Q: The target is a DUF4912 domain-containing protein from Clostridium, possibly just one domain of it: MLQVDKSKIILMVQSANIVFCYFHISPIILKEFQDKYGEDAMINSKPALKIYCINNNIVTELETIFMHPLANNWYIHLDKAPMNLYVKIGRVLPDNSFVTFCISNIVTTPRKSQSEDKRVYYIDIFDDNK

The starting antibody Fv, numbered sequentially along each chain, is: VH: QVQLQESGPGLVAPSQSLSITCTVSGFSLTSSAVNWVRQPPGKGLEWLGMIWGKRLERYNSALKSRLSISKDNSKSQVFLKMNSLHTDDTARYYCARSIFYGFDYWGQGTTLTVSS VL: DIVLTQSPASLSASVGETVTITCRASGNINGLLAWYQQKQGKSPQLLVYYADTLEDGVPSRFSGSGSGTQYSLKINSLQPEDFGSYYCQHVDNTPYTFGGGTKLEIK

Predicted structure:
């Protein structure tokens, strides 16, 4: 019986401002990376997540998070909510270029759970206030 | 076994140029990053620059105009050149291998004295 | 360029005491901070990387902590071999600047 080992990164929303991710990078991807960038590529590169925000069908890069070298999961803290996001996992080389290993699912964070946001109601006045 | 060893002229007059060689063993210079660091007598560590890959070179901002780092992969050697020396350039000069989060192997350093 | 402000510049302590050295960065360095020990006449040696992870072979009485711009190195129960100089360094982006150092002397 053959098992195909694939790289994956999965996002799971924890709150308006926290997204948990876990990931597995296949040995095949790691070998390809080392074949291209040298036998020392893993110690010469930083494990990283690149966070992308989707707004009105426009994708923007939000930030880069440098992870602990032994991590297989990470809690992503966001300053804003709600947000549509996905991440790329990979390596940052000494020239600051990013090599992508794989791309996550897309998630949508909820609105903040602040008490002033527990209810939204609509008044049917569309015109000039007043 | 990873090793780095610096060799240089020891004593140089002001206004002349410095050339220091770092000879490495136990790792691939073609894919690894090597950094230069100096330490004036009784003072702290100062990062001078880095070389990685084919042509990536980065330098200390204050010294950039006087510094040049190069390497010869076939000889496993990295070179530091500094022009227009001052007495303030008197220091112990180190080469070090960087890994992704720090400098894990250092040479023993070589002392440069800039004096008339 | 990131400036690392290390304090204290020097301290005296006895064997068995616990000491803490601090390192403040002028901007966020994303936890990419290393600590080095340098004994007199010797090359620096890596102690801690990624702010809190001990290099192999480093005794567990050393610990690093911090995030963002504030970092510290703690040495529990000082031993005679711990006296020397300590430096922090960031490796976020070049230039990979060092702190000014802390000289730890036996009282």
């Amino acid at each position: 019986m053959l098992q195909v080992d694939k790289s994956k990164i999965i996002l799971m929303v924890q709150s308006a401002n926290i997204v948990f991710c876990y990931f597995h990078i296949s040995p095949i991807i790691l070998k390809e990376f080392q074949d291209k960038y040298g036998e020392d590529a893993m110690i010469n590169s930083k494990p990283a997540l690149k966070i992308y925000c989707i707004n009105n069908n426009i994708v923007t890069e939000l930030e880069t998070i440098f992870m602990h070298p032994l991590a297989n999961n990470w809690y992503i803290h966001l300053d804003k909510a709600p947000m549509n996001l996905y991440v790329k996992i990979g390596r940052v080389l000494p020239d600051n270029s990013f090599v992508t290993f794989c791309i996550s699912n897309i998630v949508t964070t909820p609105r903040k759970s602040q008490s002033e946001d527990k209810r939204v109601y609509y008044i049917d006045i569309f015109d000039d206030n007043k | 076994q990873v090793q780095l060893q610096e060799s240089g002229p020891g004593l140089v007059a002001p206004s002349q140029s410095l050339s220091i060689t770092c000879t490495v063993s136990g790792f691939s210079l073609t894919s690894s990053a090597v950094n230069w660091v100096r330490q004036p007598p009784g003072k702290g560590l100062e990062w001078l620059g880095m070389i990685w890959g084919k042509r990536l070179e980065r330098y200390n901002s204050a010294l950039k105009s006087r510094l040049s780092i190069s390497k010869d992969n076939s000889k496993s050697q990295v070179f530091l050149k500094m022009n227009s020396l001052h007495t303030d350039d008197t220091a112990r000069y180190y080469c070090a291998r960087s890994i992704f989060y720090g400098f894990d192997y250092w040479g023993q350093g070589t002392t440069l004295t800039v004096s008339s | 360029d990131i400036v690392l402000t290390q304090s204290p510049a020097s301290l005296s302590a006895s064997v068995g005491e616990t000491v803490t050295i601090t390192c403040r960065a002028s901007g966020n360095i994303n936890g990419l901070l290393a600590w080095y020990q340098q004994k007199q006449g010797k090359s620096p040696q890596l102690l801690v990387y990624y702010a809190d992870t001990l290099e192999d072979g480093v005794p567990s009485r050393f610990s690093g902590s911090g995030s963002g711009t504030q970092y510290s190195l703690k040495i529990n129960s000082l031993q005679p071999e711990d006296f020397g100089s300590y430096y922090c360094q960031h490796v976020d982006n070049t230039p990979y600047t060092f702190g000014g150092g802390t000289k730890l002397e036996i009282k």

Where do they meet?

A: Heavy CDR-H3 lies against target Ile43, Lys46 and Pro69. CDR-H1 reaches target Gly38, Asp40 and Asn44, while CDR-H2 covers target Leu93 to Asp95. The light chain meets target Lys46, Trp74, Asn96 and the stretch from Phe66 to Pro69. All structures and binding changes here are computed, not measured.

Q: What does light N30Y do in the first trial?

A: Computed binding goes down. This CDR-L1 position rests against target Phe66 as either asparagine or tyrosine, so the ring finds no new partner. Meanwhile light Tyr50 loses its packing against target Trp74, which may account for the cost.

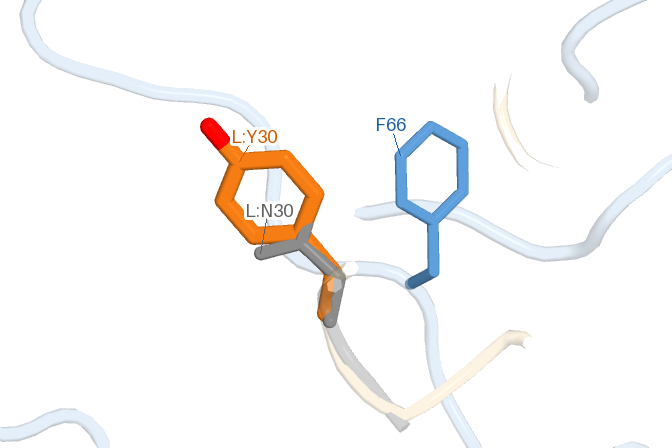
Light N30Y beside target Phe66, with the old side chain gray, the new one orange and the target blue. Only one of the repeated predictions is pictured each time, with dashes for its possible hydrogen bonds; the text follows the consensus of the predictions, so the two can differ.

Q: And heavy S31H + heavy F100W + light L32Q?

A: Computed binding goes up, and this becomes the baseline. In CDR-H3, heavy Trp100 keeps the backbone hydrogen bond to target Ile43 and trades packing at target Ser45 and Lys46 for Met42, whose backbone it also hydrogen-bonds. In CDR-L1, light Gln32 stays against target Phe66, and its amide forms a hydrogen bond to target Lys46, where leucine only packs. Heavy His31 adds contact with target Tyr37 but gives up a bond to target Asn44, which heavy Ser32 now engages. Light Tyr50 loses its bond to the target His68 backbone. No single mutation can take the credit.

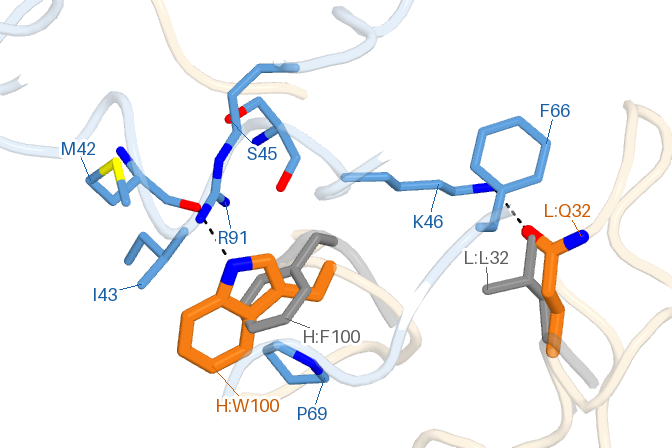
Heavy F100W and light L32Q near target Met42, Ile43, Lys46, Phe66 and Pro69.

Q: What about heavy F27L?

A: Computed binding goes down sharply. Heavy Phe27 in CDR-H1 only grazes target Asp40, yet the variant cannot be placed reliably on the target. That contact hardly explains the drop; perhaps the ring supports the loop's shape.

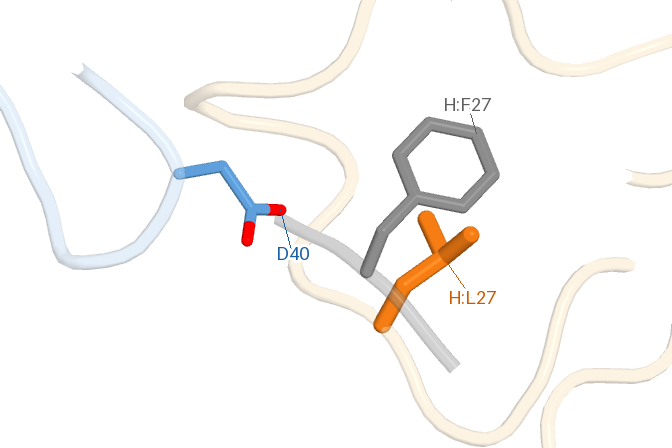
Heavy F27L near target Asp40.

Q: How does heavy I99S + light T53S fare?

A: It sends computed binding far down, leaving the pose uncertain. In the baseline, heavy Ile99 lies against target Ile43, and light Thr53 in CDR-L2 hydrogen-bonds to target His68. Serine keeps threonine's hydroxyl but sheds nonpolar surface at both positions, so either mutation could be responsible.

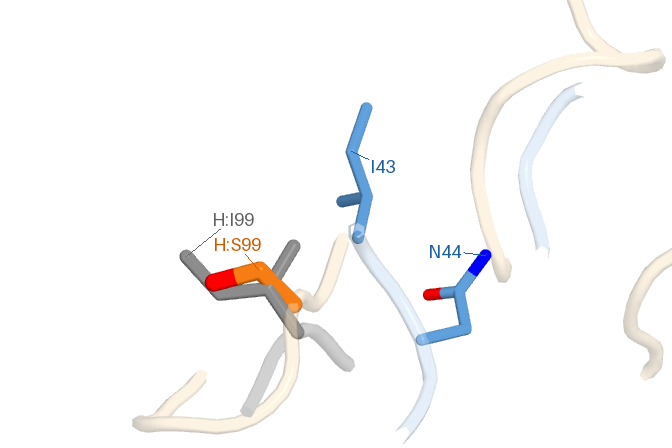
Heavy I99S beside target Ile43 and Asn44.

Q: What happens with heavy W100F + light D52Y?

A: Computed binding goes down steeply, and no dependable complex emerges. Phenylalanine lacks the indole NH that can bond to the target Met42 backbone, while tyrosine adds bulk where light Asp52 only brushes target His68. The starting design accommodates heavy Phe100, which casts suspicion on the light mutation without isolating it.

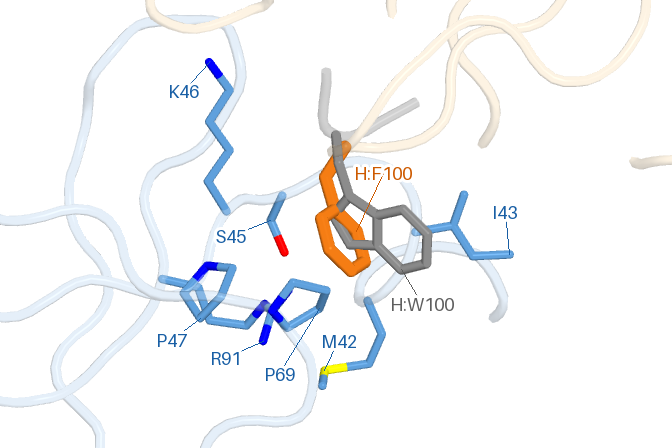
Heavy W100F among target Met42, Ile43, Lys46 and Pro69.

Q: And light G31S?

A: Up goes computed binding, and the mutation joins the baseline. Neither residue at this CDR-L1 position touches the target consistently. Elsewhere, heavy Tyr101 gains packing against target Pro47, and heavy Trp100 loses its bond to target Met42. Serine is less flexible than glycine and may steady the loop, though the contacts leave the cause open.

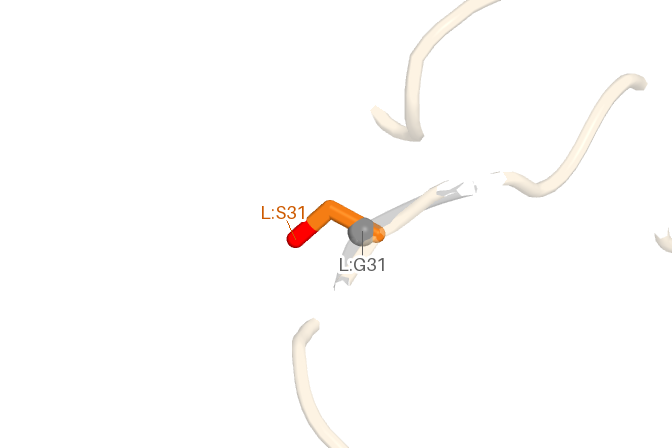
Light G31S, with no target residue close enough to draw.

Q: What does light V91G change?

A: With this mutation, computed binding goes down. The CDR-L3 backbone still hydrogen-bonds to target Lys46. Farther away, heavy His31 loses a bond to the target Tyr37 backbone, while heavy Trp100 regains its bond to target Met42. With the local contact intact, the cost may come from a looser loop.

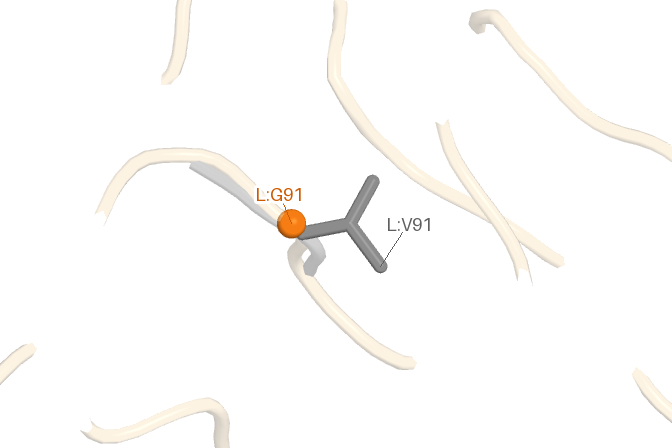
Light V91G, with no target residue within drawing range.

Q: What comes of heavy S32F + light Y50F + light T53D?

A: Computed binding goes down a long way, with no trustworthy pose. All the replaced residues carry hydroxyls and make hydrogen bonds: heavy Ser32 to target Asn44, light Tyr50 to the target Phe66 backbone, and light Thr53 to target His68. Phenylalanine side chains cannot stand in for those hydroxyls, and aspartate introduces a charge. Disrupted polar pairing is plausible, but the effects cannot be separated.

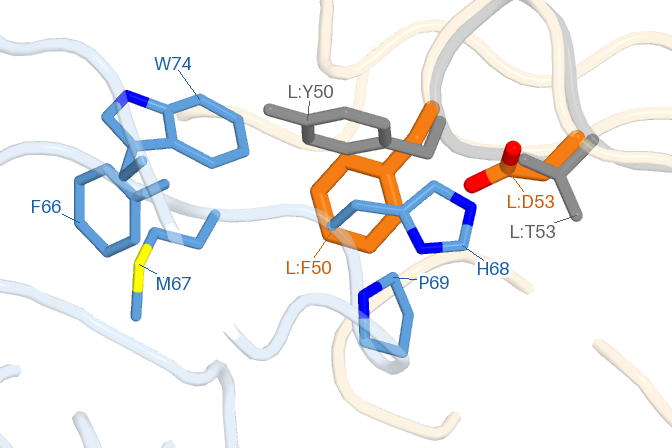
Light Y50F and light T53D, laid onto the earlier design's pose, near target Phe66, Met67, His68 and Trp74.

Q: And heavy I99R + light D52G + light D92G?

A: This trial takes computed binding far down, and the binding mode is unresolved. Arginine puts a long, charged side chain where heavy Ile99 meets nonpolar target Ile43. The glycines may loosen CDR-L2 near target His68 and CDR-L3, where the light Asp92 backbone bonds to target Lys46. Any of these could contribute.

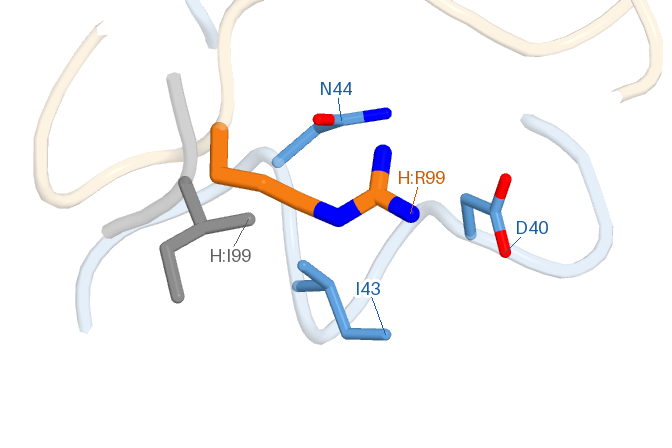
Heavy I99R near target Asp40, Ile43 and Asn44.

Q: How about heavy R97S?

A: Computed binding goes down markedly. Heavy Arg97, at the base of CDR-H3, only skims target Asp40 and Ile43. Serine makes no lasting contact, and light framework Tyr49 loses its packing against target Pro69. Arginine may brace the loop or offer a favorable charge near target Asp40.

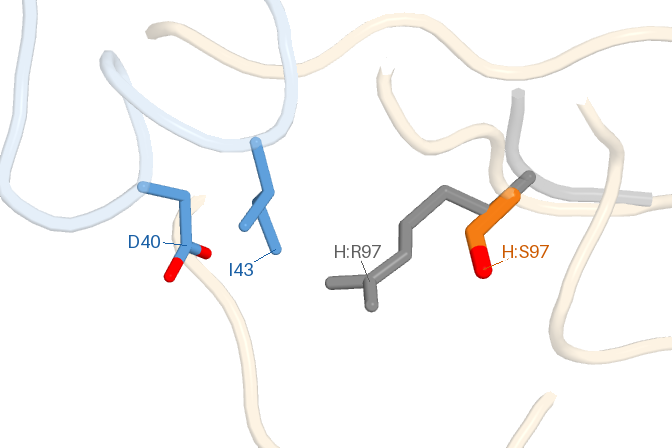
Heavy R97S near target Asp40 and Ile43.

Q: What follows from heavy I99V + heavy G102S?

A: Computed binding goes up, so both CDR-H3 mutations enter the baseline. Heavy Val99 keeps the contact with target Ile43 using a smaller side chain that is still branched and nonpolar. Heavy Ser102, like the glycine, has no steady target partner, while the heavy His31 backbone gains a bond to target Asn44. The loop may settle more favorably, through either mutation or both.

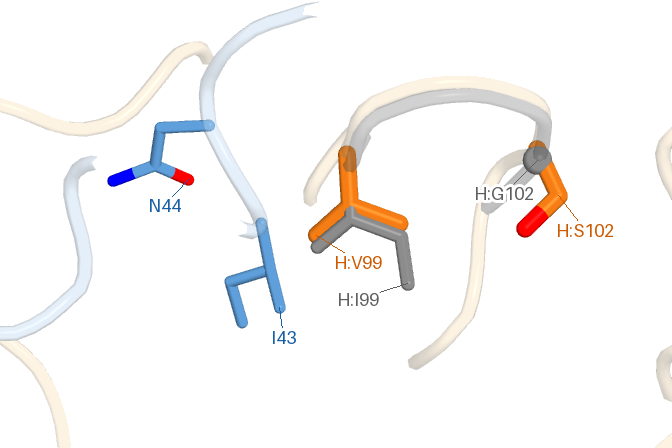
Heavy I99V and heavy G102S near target Ile43 and Asn44.

Q: And heavy W52Y + heavy Y101F?

A: The pair drives computed binding steeply down. In CDR-H2, heavy Trp52 spans target Leu93, Pro94 and Asp95, whereas the smaller tyrosine reaches only Pro94. Heavy Tyr101 bonds to the target Met67 backbone and lies against target Lys46, Pro47, Phe66, Met67 and Pro69. Phenylalanine loses that bond and sits against target Ser45, Lys46 and Pro94.

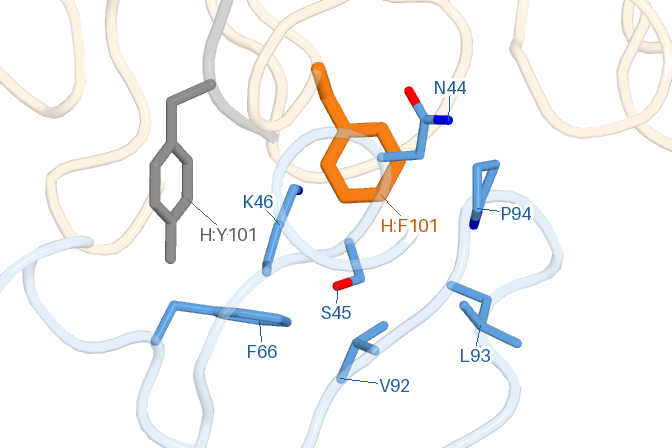
Heavy Y101F near target Ser45, Lys46, Phe66 and Pro94.

Q: What does heavy Y101F do alone?

A: Computed binding again goes far down. The ring leaves target Met67 and lies against target Asn44, Ser45, Lys46 and Pro94. As in the previous trial, heavy Trp100 loses contact with target Lys46 and regains its bond to target Met42. Only a hydroxyl is removed, which suggests that its bond to the target backbone holds the ring in place.

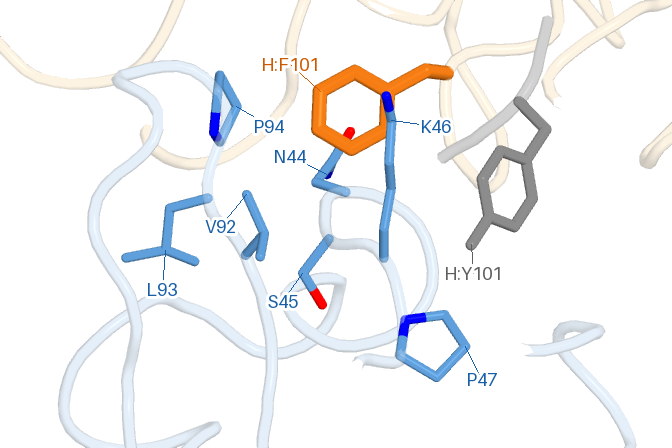
Heavy Y101F beside target Asn44, Ser45, Lys46 and Pro94.

Q: What about heavy W52Y + heavy W100Y?

A: Computed binding holds about level, and the baseline stays. Heavy Tyr52 keeps target Pro94 and Asp95 but loses Leu93, while heavy Ala33 replaces heavy Leu56 against target Pro94. Heavy Tyr100 preserves tryptophan's packing partners and the backbone bond to target Ile43, adding target Ser45. Both positions appear to accept another aromatic ring, at least together.

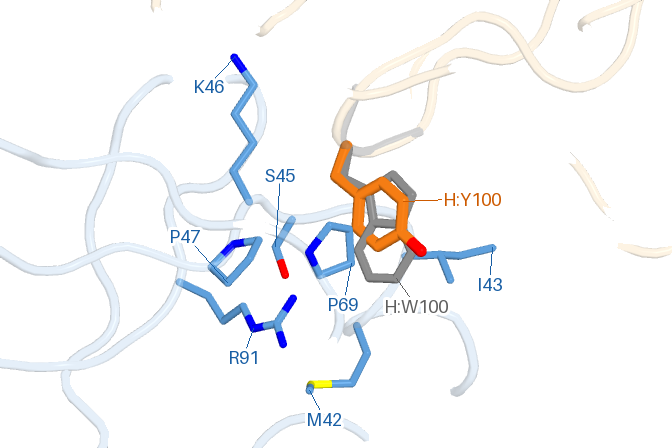
Heavy W100Y among target Met42, Ile43, Ser45, Lys46 and Pro69.

Q: And heavy Y101L + light Y50E?

A: Computed binding goes down heavily, and no convincing pose remains. In the baseline, these tyrosines bond to the backbone of target Met67 and Phe66 respectively, and their rings cover that stretch. Leucine has neither ring nor hydroxyl, and charged glutamate cannot donate a hydrogen bond to a backbone carbonyl. Both probably suit this surface poorly.

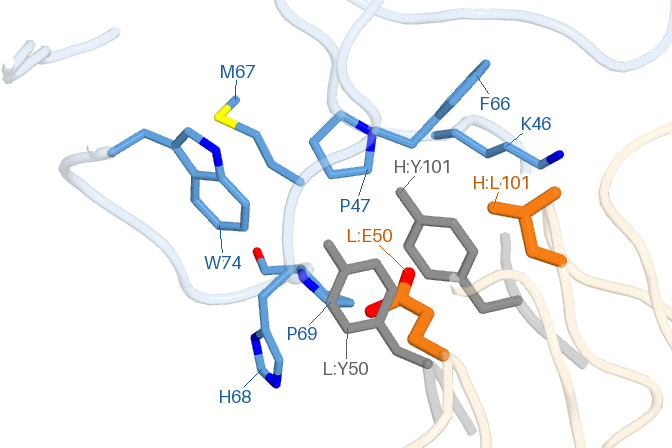
Heavy Y101L and light Y50E, laid onto the earlier design's pose, near target Pro47, Phe66, Met67, His68 and Pro69.

Q: Which design comes out best overall?

A: It carries heavy S31H + I99V + F100W + G102S and light G31S + L32Q. Its computed binding is far above the start's, and its interface is predicted with confidence. The sequence is: VH: QVQLQESGPGLVAPSQSLSITCTVSGFSLTHSAVNWVRQPPGKGLEWLGMIWGKRLERYNSALKSRLSISKDNSKSQVFLKMNSLHTDDTARYYCARSVWYSFDYWGQGTTLTVSS VL: DIVLTQSPASLSASVGETVTITCRASGNINSQLAWYQQKQGKSPQLLVYYADTLEDGVPSRFSGSGSGTQYSLKINSLQPEDFGSYYCQHVDNTPYTFGGGTKLEIK

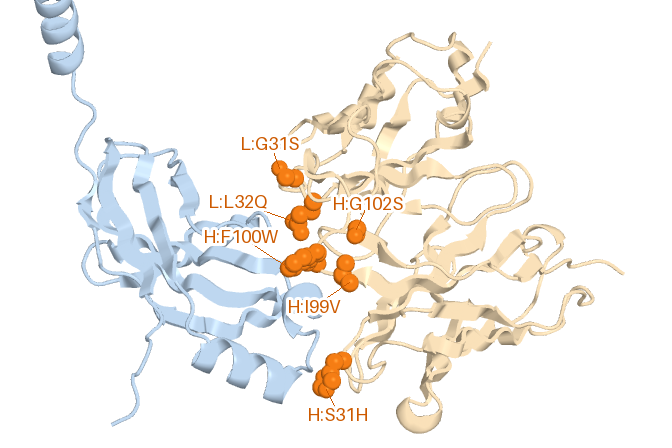
The whole final complex, with the target pale blue, the binder pale orange and side chains that differ from the start as orange spheres.

Q: What does this target want from a binder?

A: The predictions favor aromatic packing combined with hydrogen bonds along target Phe66 to Pro69. Heavy Tyr101 is the clearest case, since even phenylalanine falls far short. Light Tyr50 and Thr53 bond to the same stretch, though their evidence comes from combined mutations.

Around target Met42 and Ile43, they favor a branched nonpolar residue at heavy 99 and an aromatic at heavy 100. Another aromatic at heavy 52 covers target Pro94. Polar partners complete the modelled interface: light Gln32 and the CDR-L3 backbone for target Lys46, and heavy His31 and Ser32 for target Asn44.

Residues with little direct contact also count. The predictions favor keeping heavy Phe27 and Arg97 and placing serine at light 31. They disfavor tyrosine at light 30, glycine at light 91, and combinations that put serine or arginine at heavy 99 or strip hydroxyls from the interface.